The target is a STAS/SEC14 domain-containing protein from a Deltaproteobacteria bacterium.

Target sequence: MSDSDDPELLIVRPGVSYAAVGNVTLMFYRDAPTVHDLKQRLPLLARVKREHPEGGALISVFEGGIFRGLPDRDARAETARQYKAHSHWLAAGALVLRGDTLEVSLVRTLLRSMILVSRGPVPMRFFSEVGGAASWSLGLLEPSAGDRLRRIAEIRNVVEAMRRETGFPEADSGRFRSSG

Starting binder sequence: MTRKEILEAFAKAIQDELDELQERAKKSGSSSPPDGVKKLSKAVKKFKKVVDDDDDNEETVKKMIKKIEKAYDSV

In silico complex, binder last:
């Protein structure tokens, strides 16, 4: 983060990582984030906001199976609190889910209800691809910017790096202890 | 976990969110739920019945999920 030329990956735990690309903060999830996971992004958000006071966006990529996790009630509340706390700075929150399986439909539906219940001022929108999420988010951040295609490609590349470097959650670290 | 257990967990999570939405409507001074919240409540209730009655084959569940998603468009 102190070197804006080299986006760094913050590996929070197997299945959860964060990164920043300019004023866009990226979250990569193979597992539902816990309250602890969500609090771990706060120093990154503070740094991005300090370096980019003009505004920022969040792009969350959900790549894990539904049975790894729907965020629990406390995680949903923490997410809403963070969006509210940053609402004067955040221009966009994009959520990326790919596919049409039953599992994806369940996750999308729950996340949509979370967005509706939160009713914050930050625009939130679902996408099937990272490129679309980046394009929409950057459009809200920089309506007249001339380098949007380059920034979209940069975001896409960092998400690919996150996909490669983010491990898979172990059975014990997932929802195994809930004895489902 | 069984498929039924997963669907029940989903139904509980969605019910939690619906309860929160209804609570916020009350605090804003509204004496009756908006039509969208009412439609969503009906869709969630139907989903729970499908799961409770073991009518939860994949096609039926996907149809119910789409109904819940459409109800959110009205809220």
């Amino acid at each position: 983060m102190s070197d804006s030329d080299d986006p760094e990956l913050l590996i929070v735990r197997p299945g959860v990582s964060y990164a920043a690309v300019g004023n866009v903060t990226l979250m990569f999830y193979r597992d539902a984030p816990t309250v602890h996971d969500l609090k771990q992004r706060l120093p990154l958000l503070a740094r991005v906001k300090r370096e980019h006071p003009e505004g920022g966006a969040l792009i969350s990529v959900f790549e894990g199976g539904i049975f790894r996790g729907l965020p629990d009630r406390d995680a949903r509340a923490e997410t809403a609190r963070q969006y509210k706390a940053h609402s004067h700075w955040l221009a966009a929150g994009a959520l990326v889910l790919r596919g049409d399986t039953l599992e994806v439909s369940l996750v999308r539906t729950l996340l949509r209800s979370m967005i509706l219940v939160s009713r914050g001022p930050v625009p939130m929108r679902f996408f099937s691809e990272v490129g679309g999420a980046a394009s929409w988010s950057l459009g809200l951040l920089e309506p007249s910017a001339g380098d949007r295609l380059r920034r979209i490609a940069e975001i896409r590349n960092v998400v690919e790096a996150m996909r490669r470097e983010t491990g898979f959650p172990e059975a014990d670290s997932g929802r195994f202890r809930s004895s489902g | 976990m069984t498929r039924k257990e997963i669907l029940e967990a989903f139904a509980k999570a969605i019910q939690d969110e619906l309860d929160e939405l209804q609570e916020r409507a009350k605090k804003s001074g509204s004496s009756s739920p908006p039509d969208g919240v009412k439609k969503l409540s009906k869709a969630v209730k139907k989903f729970k019945k499908v799961v409770d009655d073991d009518d939860d084959n994949e096609e039926t569940v996907k149809k119910m999920i789409k109904k819940i998603e459409k109800a959110y468009d009205s809220v």

All structures and binding effects described here are computed predictions, and only experiments could confirm them.

## Variant 1: E20A and R24K

Binder Glu20 and Arg24 both rest against target Val117, and Arg24 also hydrogen-bonds to its backbone. With E20A and R24K, the modelled interface is essentially unchanged from the starting design, which remains the reference. Ala20 still touches Val117 and Lys24 keeps the hydrogen bond, suggesting that neither original side chain is essential.

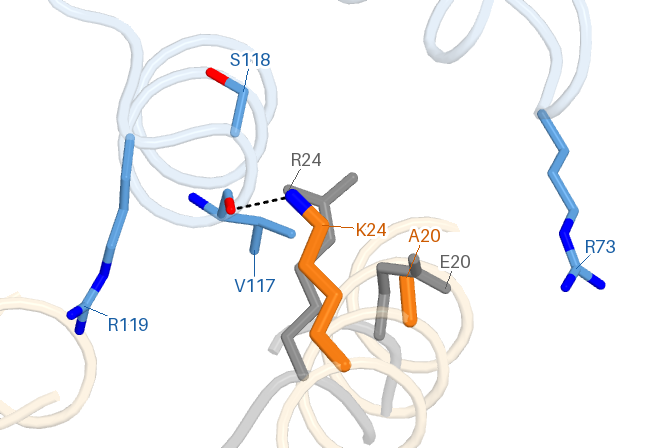
R24K and E20A near target Arg73, Val117 and Arg119, with old side chains gray, new ones orange and target residues blue. Each close-up shows one of several predicted models, with close polar atoms joined by dashes; the text follows the consensus of the predictions, so the two can differ.

## Variant 2: F10Q and K62I

F10Q replaces a ring lying against target Leu70, Leu106 and Thr109, while K62I replaces a lysine touching target Leu102. The modelled interface deteriorates sharply, and the binder cannot be placed reliably. Polar glutamine probably suits the leucine patch poorly, although either mutation could be responsible.

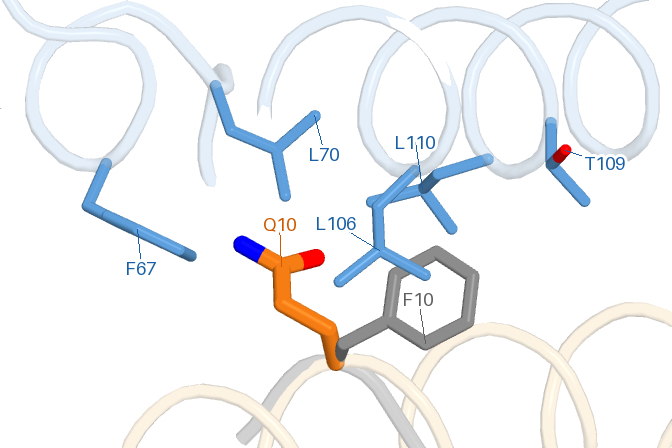
F10Q beside target Leu70, Leu106 and Thr109.

## Variant 3: D16F and R24Y

D16F removes a salt bridge to target Arg76, and R24Y replaces the hydrogen-bond donor to target Val117. The modelled interface deteriorates. Phe16 only grazes Arg76, and Tyr24 lies against target Arg119 instead of Val117. The rings apparently fail to repay the lost polar contacts.

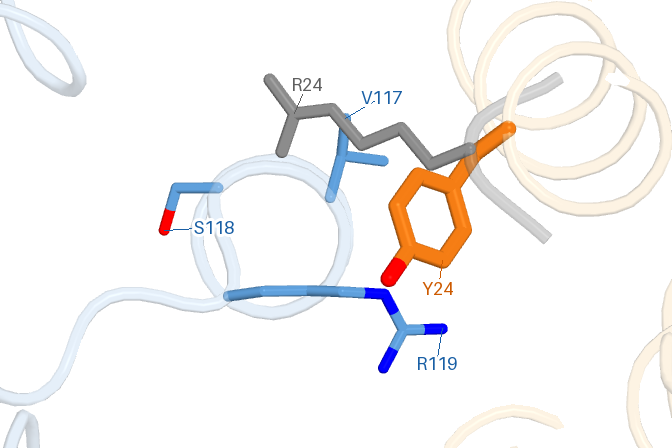
R24Y near target Val117 and Arg119.

## Variant 4: A13M and I65F

A13M enlarges a residue facing target Leu110, and I65F enlarges one touching target Ser105 and Leu106. A large deterioration of the modelled interface follows, with no dependable binding pose. One or both side chains may be too bulky to fit against this target helix.

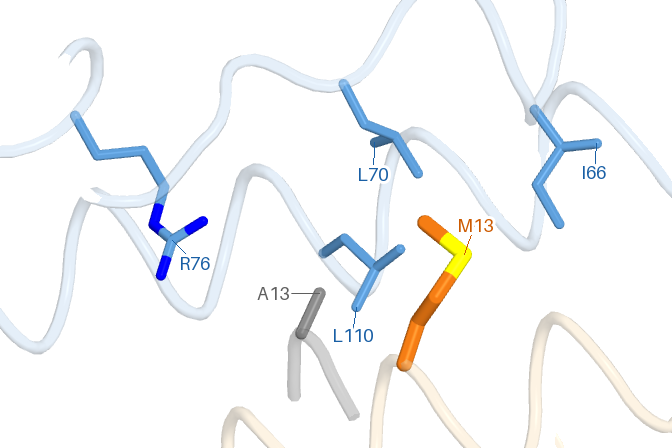
A13M near target Leu70, Arg76 and Leu110.

## Variant 5: R3K and I6Y

Binder Arg3 brushes target Leu102, and Ile6 touches target Phe67. With R3K and I6Y, the modelled interface improves greatly, and this variant becomes the reference. Lys3 remains peripheral, but Tyr6 reaches across Phe67, Leu70 and Leu106 of the target. Broader hydrophobic coverage is the likely benefit, though the tyrosine is not tested alone. Elsewhere, binder Glu69 replaces Asp73 as the salt-bridge partner of target Arg112.

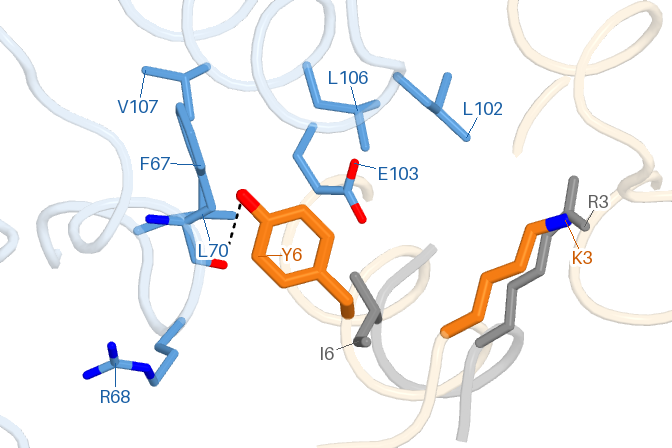
I6Y and R3K near target Phe67, Leu70, Leu102 and Leu106.

## Variant 6: Y6M and R24L

Y6M replaces the ring spanning target Phe67, Leu70 and Leu106, and R24L removes the hydrogen bond to target Val117. The modelled interface holds roughly steady, and the reference stays. Met6 contacts target Glu103 and Leu106, while Leu24 scarcely reaches Val117. A long hydrophobic side chain may therefore suffice at position 6, and the hydrogen bond from position 24 seems dispensable.

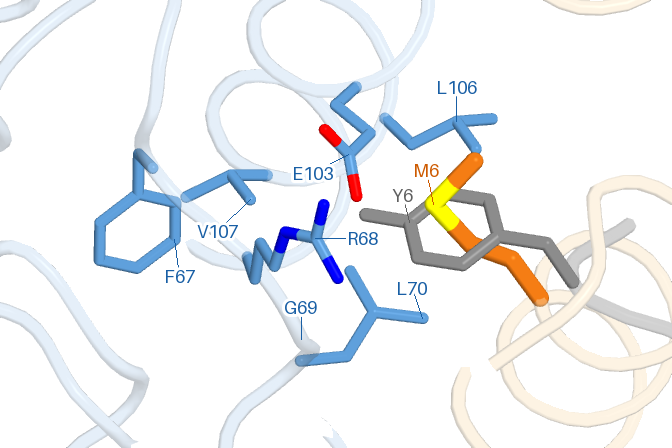
Y6M near target Phe67, Leu70, Glu103 and Leu106.

## Variant 7: F10Y and R24Y

F10Y adds a hydroxyl to the ring against target Leu106, Thr109 and Leu110, while R24Y again replaces the donor to target Val117. Here the modelled interface deteriorates severely. Tyr10 hydrogen-bonds to Thr109, Tyr24 turns to target Arg119, and binder Leu7 loses Leu106. The hydroxyl may disturb close hydrophobic packing, but Tyr24 could share the blame.

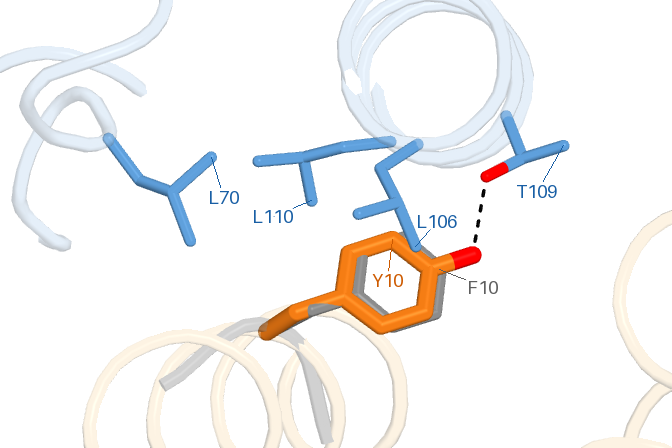
F10Y among target Leu70, Leu106, Thr109 and Leu110.

## Variant 8: R24Q and E58D

Binder Arg24 touches and hydrogen-bonds to target Val117, whereas Glu58 only skims target Leu102. R24Q and E58D together improve the modelled interface, giving a new reference. Gln24 retains the backbone hydrogen bond, and Asp58 stays marginal. The contacts do not explain the gain, although removing a positive charge near target Arg119 might help.

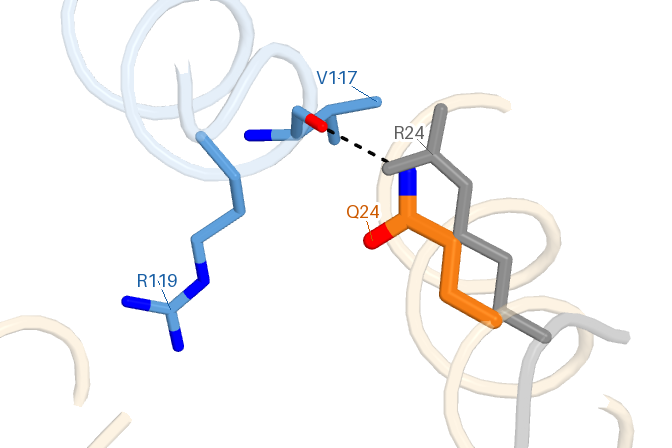
R24Q beside target Val117 and Arg119.

## Variant 9: F10M and E17F

F10M replaces the ring against target Leu70, Leu106 and Thr109. E17F replaces a glutamate that pairs with target Arg76 and touches Ser113 and Val117. The modelled interface deteriorates markedly. Met10 keeps both leucines, and Phe17 spreads onto target Leu110 and Met114, but binder positions 16 and 17 both lose their salt bridges to Arg76. Extra hydrophobic contact seems a poor exchange for that pairing.

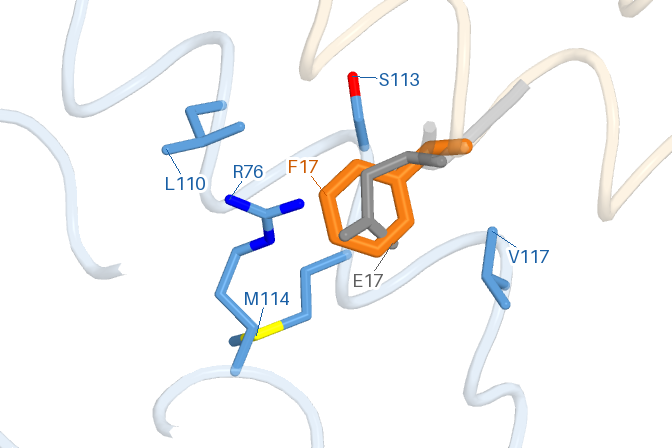
E17F among target Arg76, Leu110, Ser113, Met114 and Val117.

## Variant 10: T2D and F47M

T2D alters a residue with no lasting target contact, and F47M alters a second-helix residue at the fringe of target Leu106. The modelled interface deteriorates. Neither new side chain engages the target, yet binder Lys62 loses a hydrogen bond to the backbone of target Asp100, and binder Glu69 its salt bridge to target Arg112. The effect may be indirect, through packing of the binder's helices.

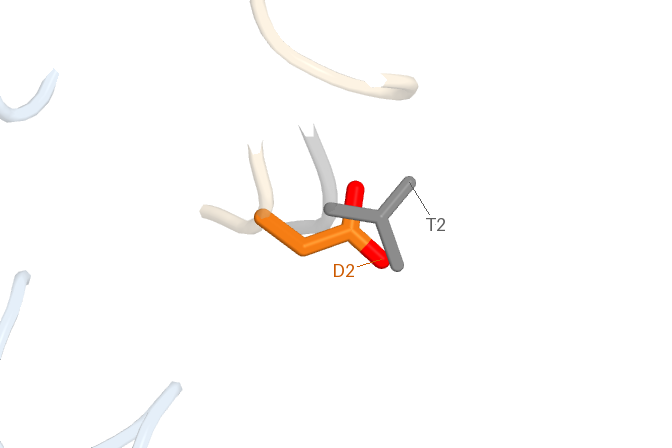
T2D, with no target residue near enough to be drawn.

## Variant 11: E17K and E69K

E17K and E69K reverse the charges paired with target Arg76 and Arg112, respectively; Glu69 also hydrogen-bonds to target Thr109. The deterioration of the modelled interface is large, and no credible pose emerges. Repulsion between the new lysines and the target's arginines is the likely cause.

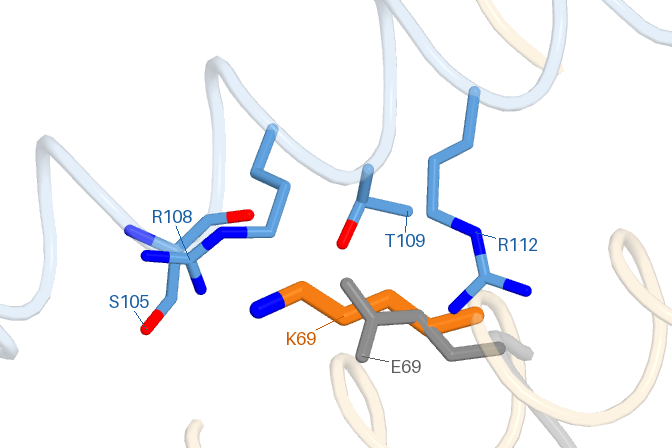
E69K near target Arg108, Thr109 and Arg112, with the variant overlaid on the reference pose.

## Variant 12: A13V and E17W

A13V enlarges the alanine against target Leu110, while E17W replaces the glutamate paired with target Arg76. The modelled interface deteriorates substantially. Val13 keeps its contact and Trp17 lies against target Arg76 and Val117, but the salt bridges from binder positions 16 and 17 disappear. As with Phe17, a ring probably cannot substitute for the charge, and valine may add crowding.

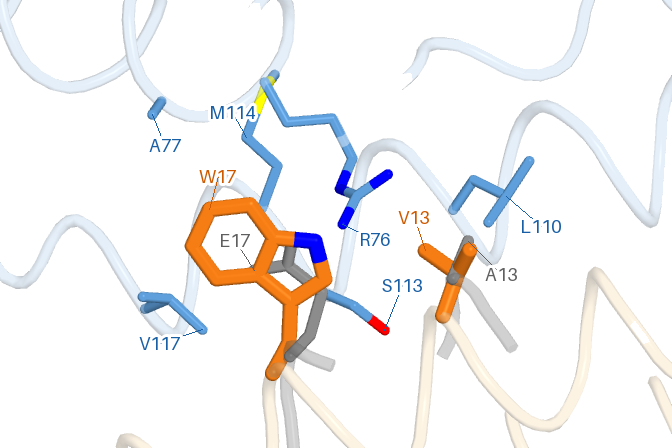
E17W and A13V near target Arg76, Leu110 and Val117.

## Variant 13: K3I and L21M

Binder Lys3 lies at the edge of target Leu102, and Leu21 sits against target Leu116 and Val117. K3I with L21M makes the modelled interface deteriorate steeply. Ile3 reaches target Phe67 and Met21 keeps both partners, so local contacts offer little explanation. The binder's third helix does lose contacts with target Asp100 and Thr109, perhaps reflecting a shifted fit.

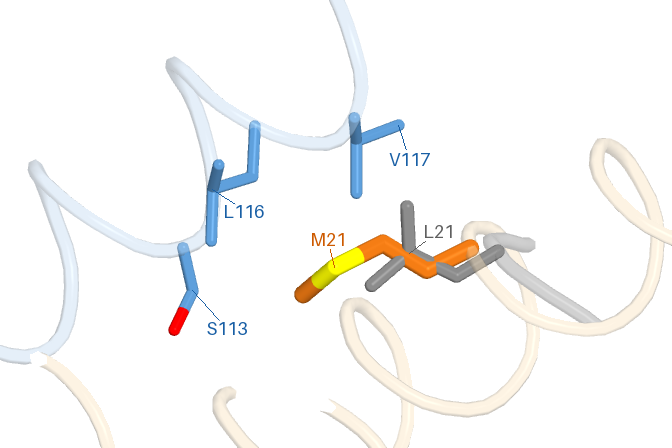
L21M beside target Ser113, Leu116 and Val117.

## Variant 14: Y6N and E69Q

Y6N removes the ring covering target Phe67, Gly69, Leu70 and Leu106, and E69Q neutralizes the partner of target Arg112. The modelled interface deteriorates heavily. Asn6 makes no persistent contact, while Gln69 keeps the hydrogen bond to target Thr109 but cannot form the salt bridge. Both losses plausibly contribute.

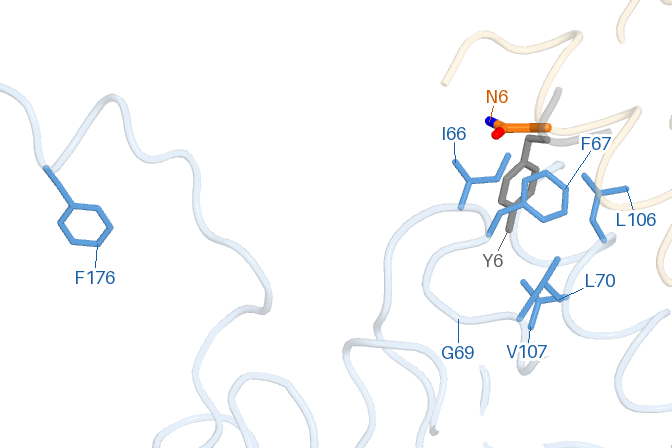
Y6N near target Phe67, Gly69, Leu70 and Leu106.

## Variant 15: K3Y and Y72H

K3Y replaces the lysine skirting target Leu102. Y72H replaces a tyrosine that contacts target Thr109, Arg112, Ser113 and Leu116 and hydrogen-bonds to the Thr109 backbone. The modelled interface shows little change, so the reference is retained. Tyr3 settles against Leu102, and His72 covers the same surface as before, now hydrogen-bonding to Ser113. Lost contacts from binder Lys62 and Ile65 may offset any gain.

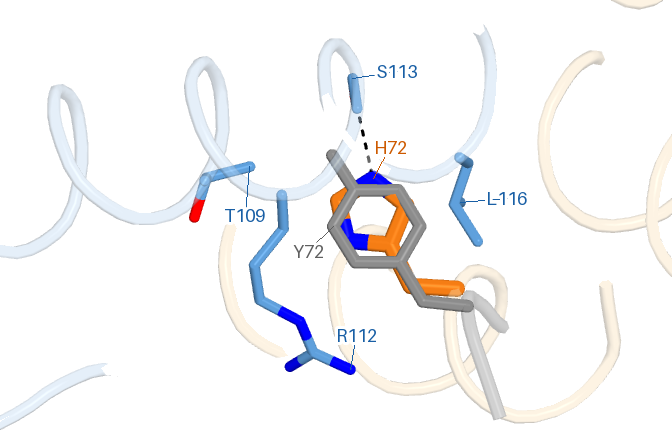
Y72H against target Thr109, Arg112, Ser113 and Leu116.

## Variant 16: K42R and Y72M

K42R changes a second-helix residue with no stable target contact, and Y72M replaces the tyrosine lying across target Thr109, Arg112, Ser113 and Leu116. The modelled interface improves, and both mutations are kept. Met72 preserves those contacts without the hydrogen bond, while Arg42 still does not engage the target. Flexible methionine may fit this surface better, though its contribution is not isolated.

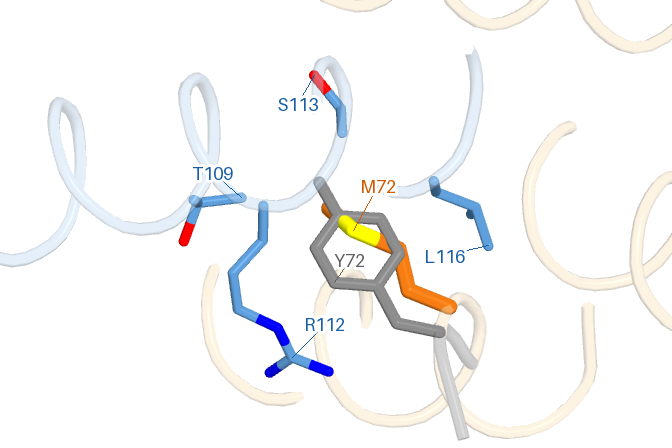
Y72M against target Thr109, Arg112, Ser113 and Leu116.

## What the predictions favor

Variant 16 is the best design overall, carrying R3K, I6Y, R24Q, K42R, E58D and Y72M. Its modelled interface is greatly improved over the start and is predicted with confidence.

Final binder sequence: MTKKEYLEAFAKAIQDELDELQEQAKKSGSSSPPDGVKKLSRAVKKFKKVVDDDDDNDETVKKMIKKIEKAMDSV

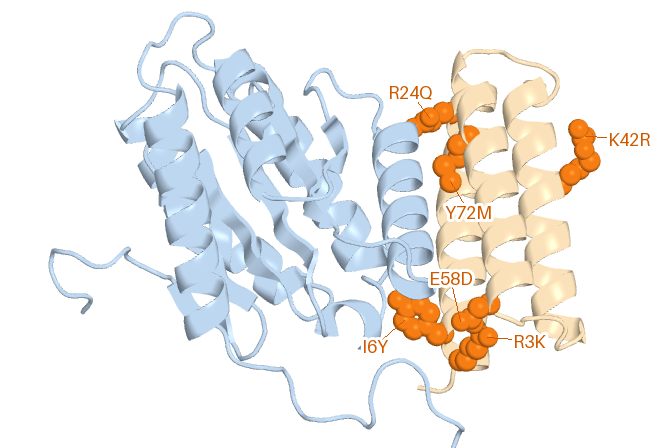
The final complex, with the target pale blue, the binder pale orange and side chains that differ from the start as orange spheres.

The predictions favor hydrophobic coverage of target Phe67, Leu70, Leu106 and Leu110 by the binder's first helix. Tyrosine, or possibly methionine, suits binder position 6, with phenylalanine at 10 and a small alanine at 13. Binder Leu21 and Met72 cover the region around target Leu116, while Ile65 lies against target Ser105 and Leu106.

Acidic side chains are favored at binder positions 16 and 17, facing target Arg76. Glutamate also suits position 69, where it hydrogen-bonds to target Thr109 and lies near Arg112, whose partner in the final model is binder Asp73. Position 24 is more tolerant, with glutamine in the best design.

The models argue against asparagine at binder position 6, polar groups at 10, extra bulk at 13 or 65, rings at 16, 17 or 24, and positive charges at 17 or 69. Because every variant pairs two mutations, these preferences remain inferences about the individual positions.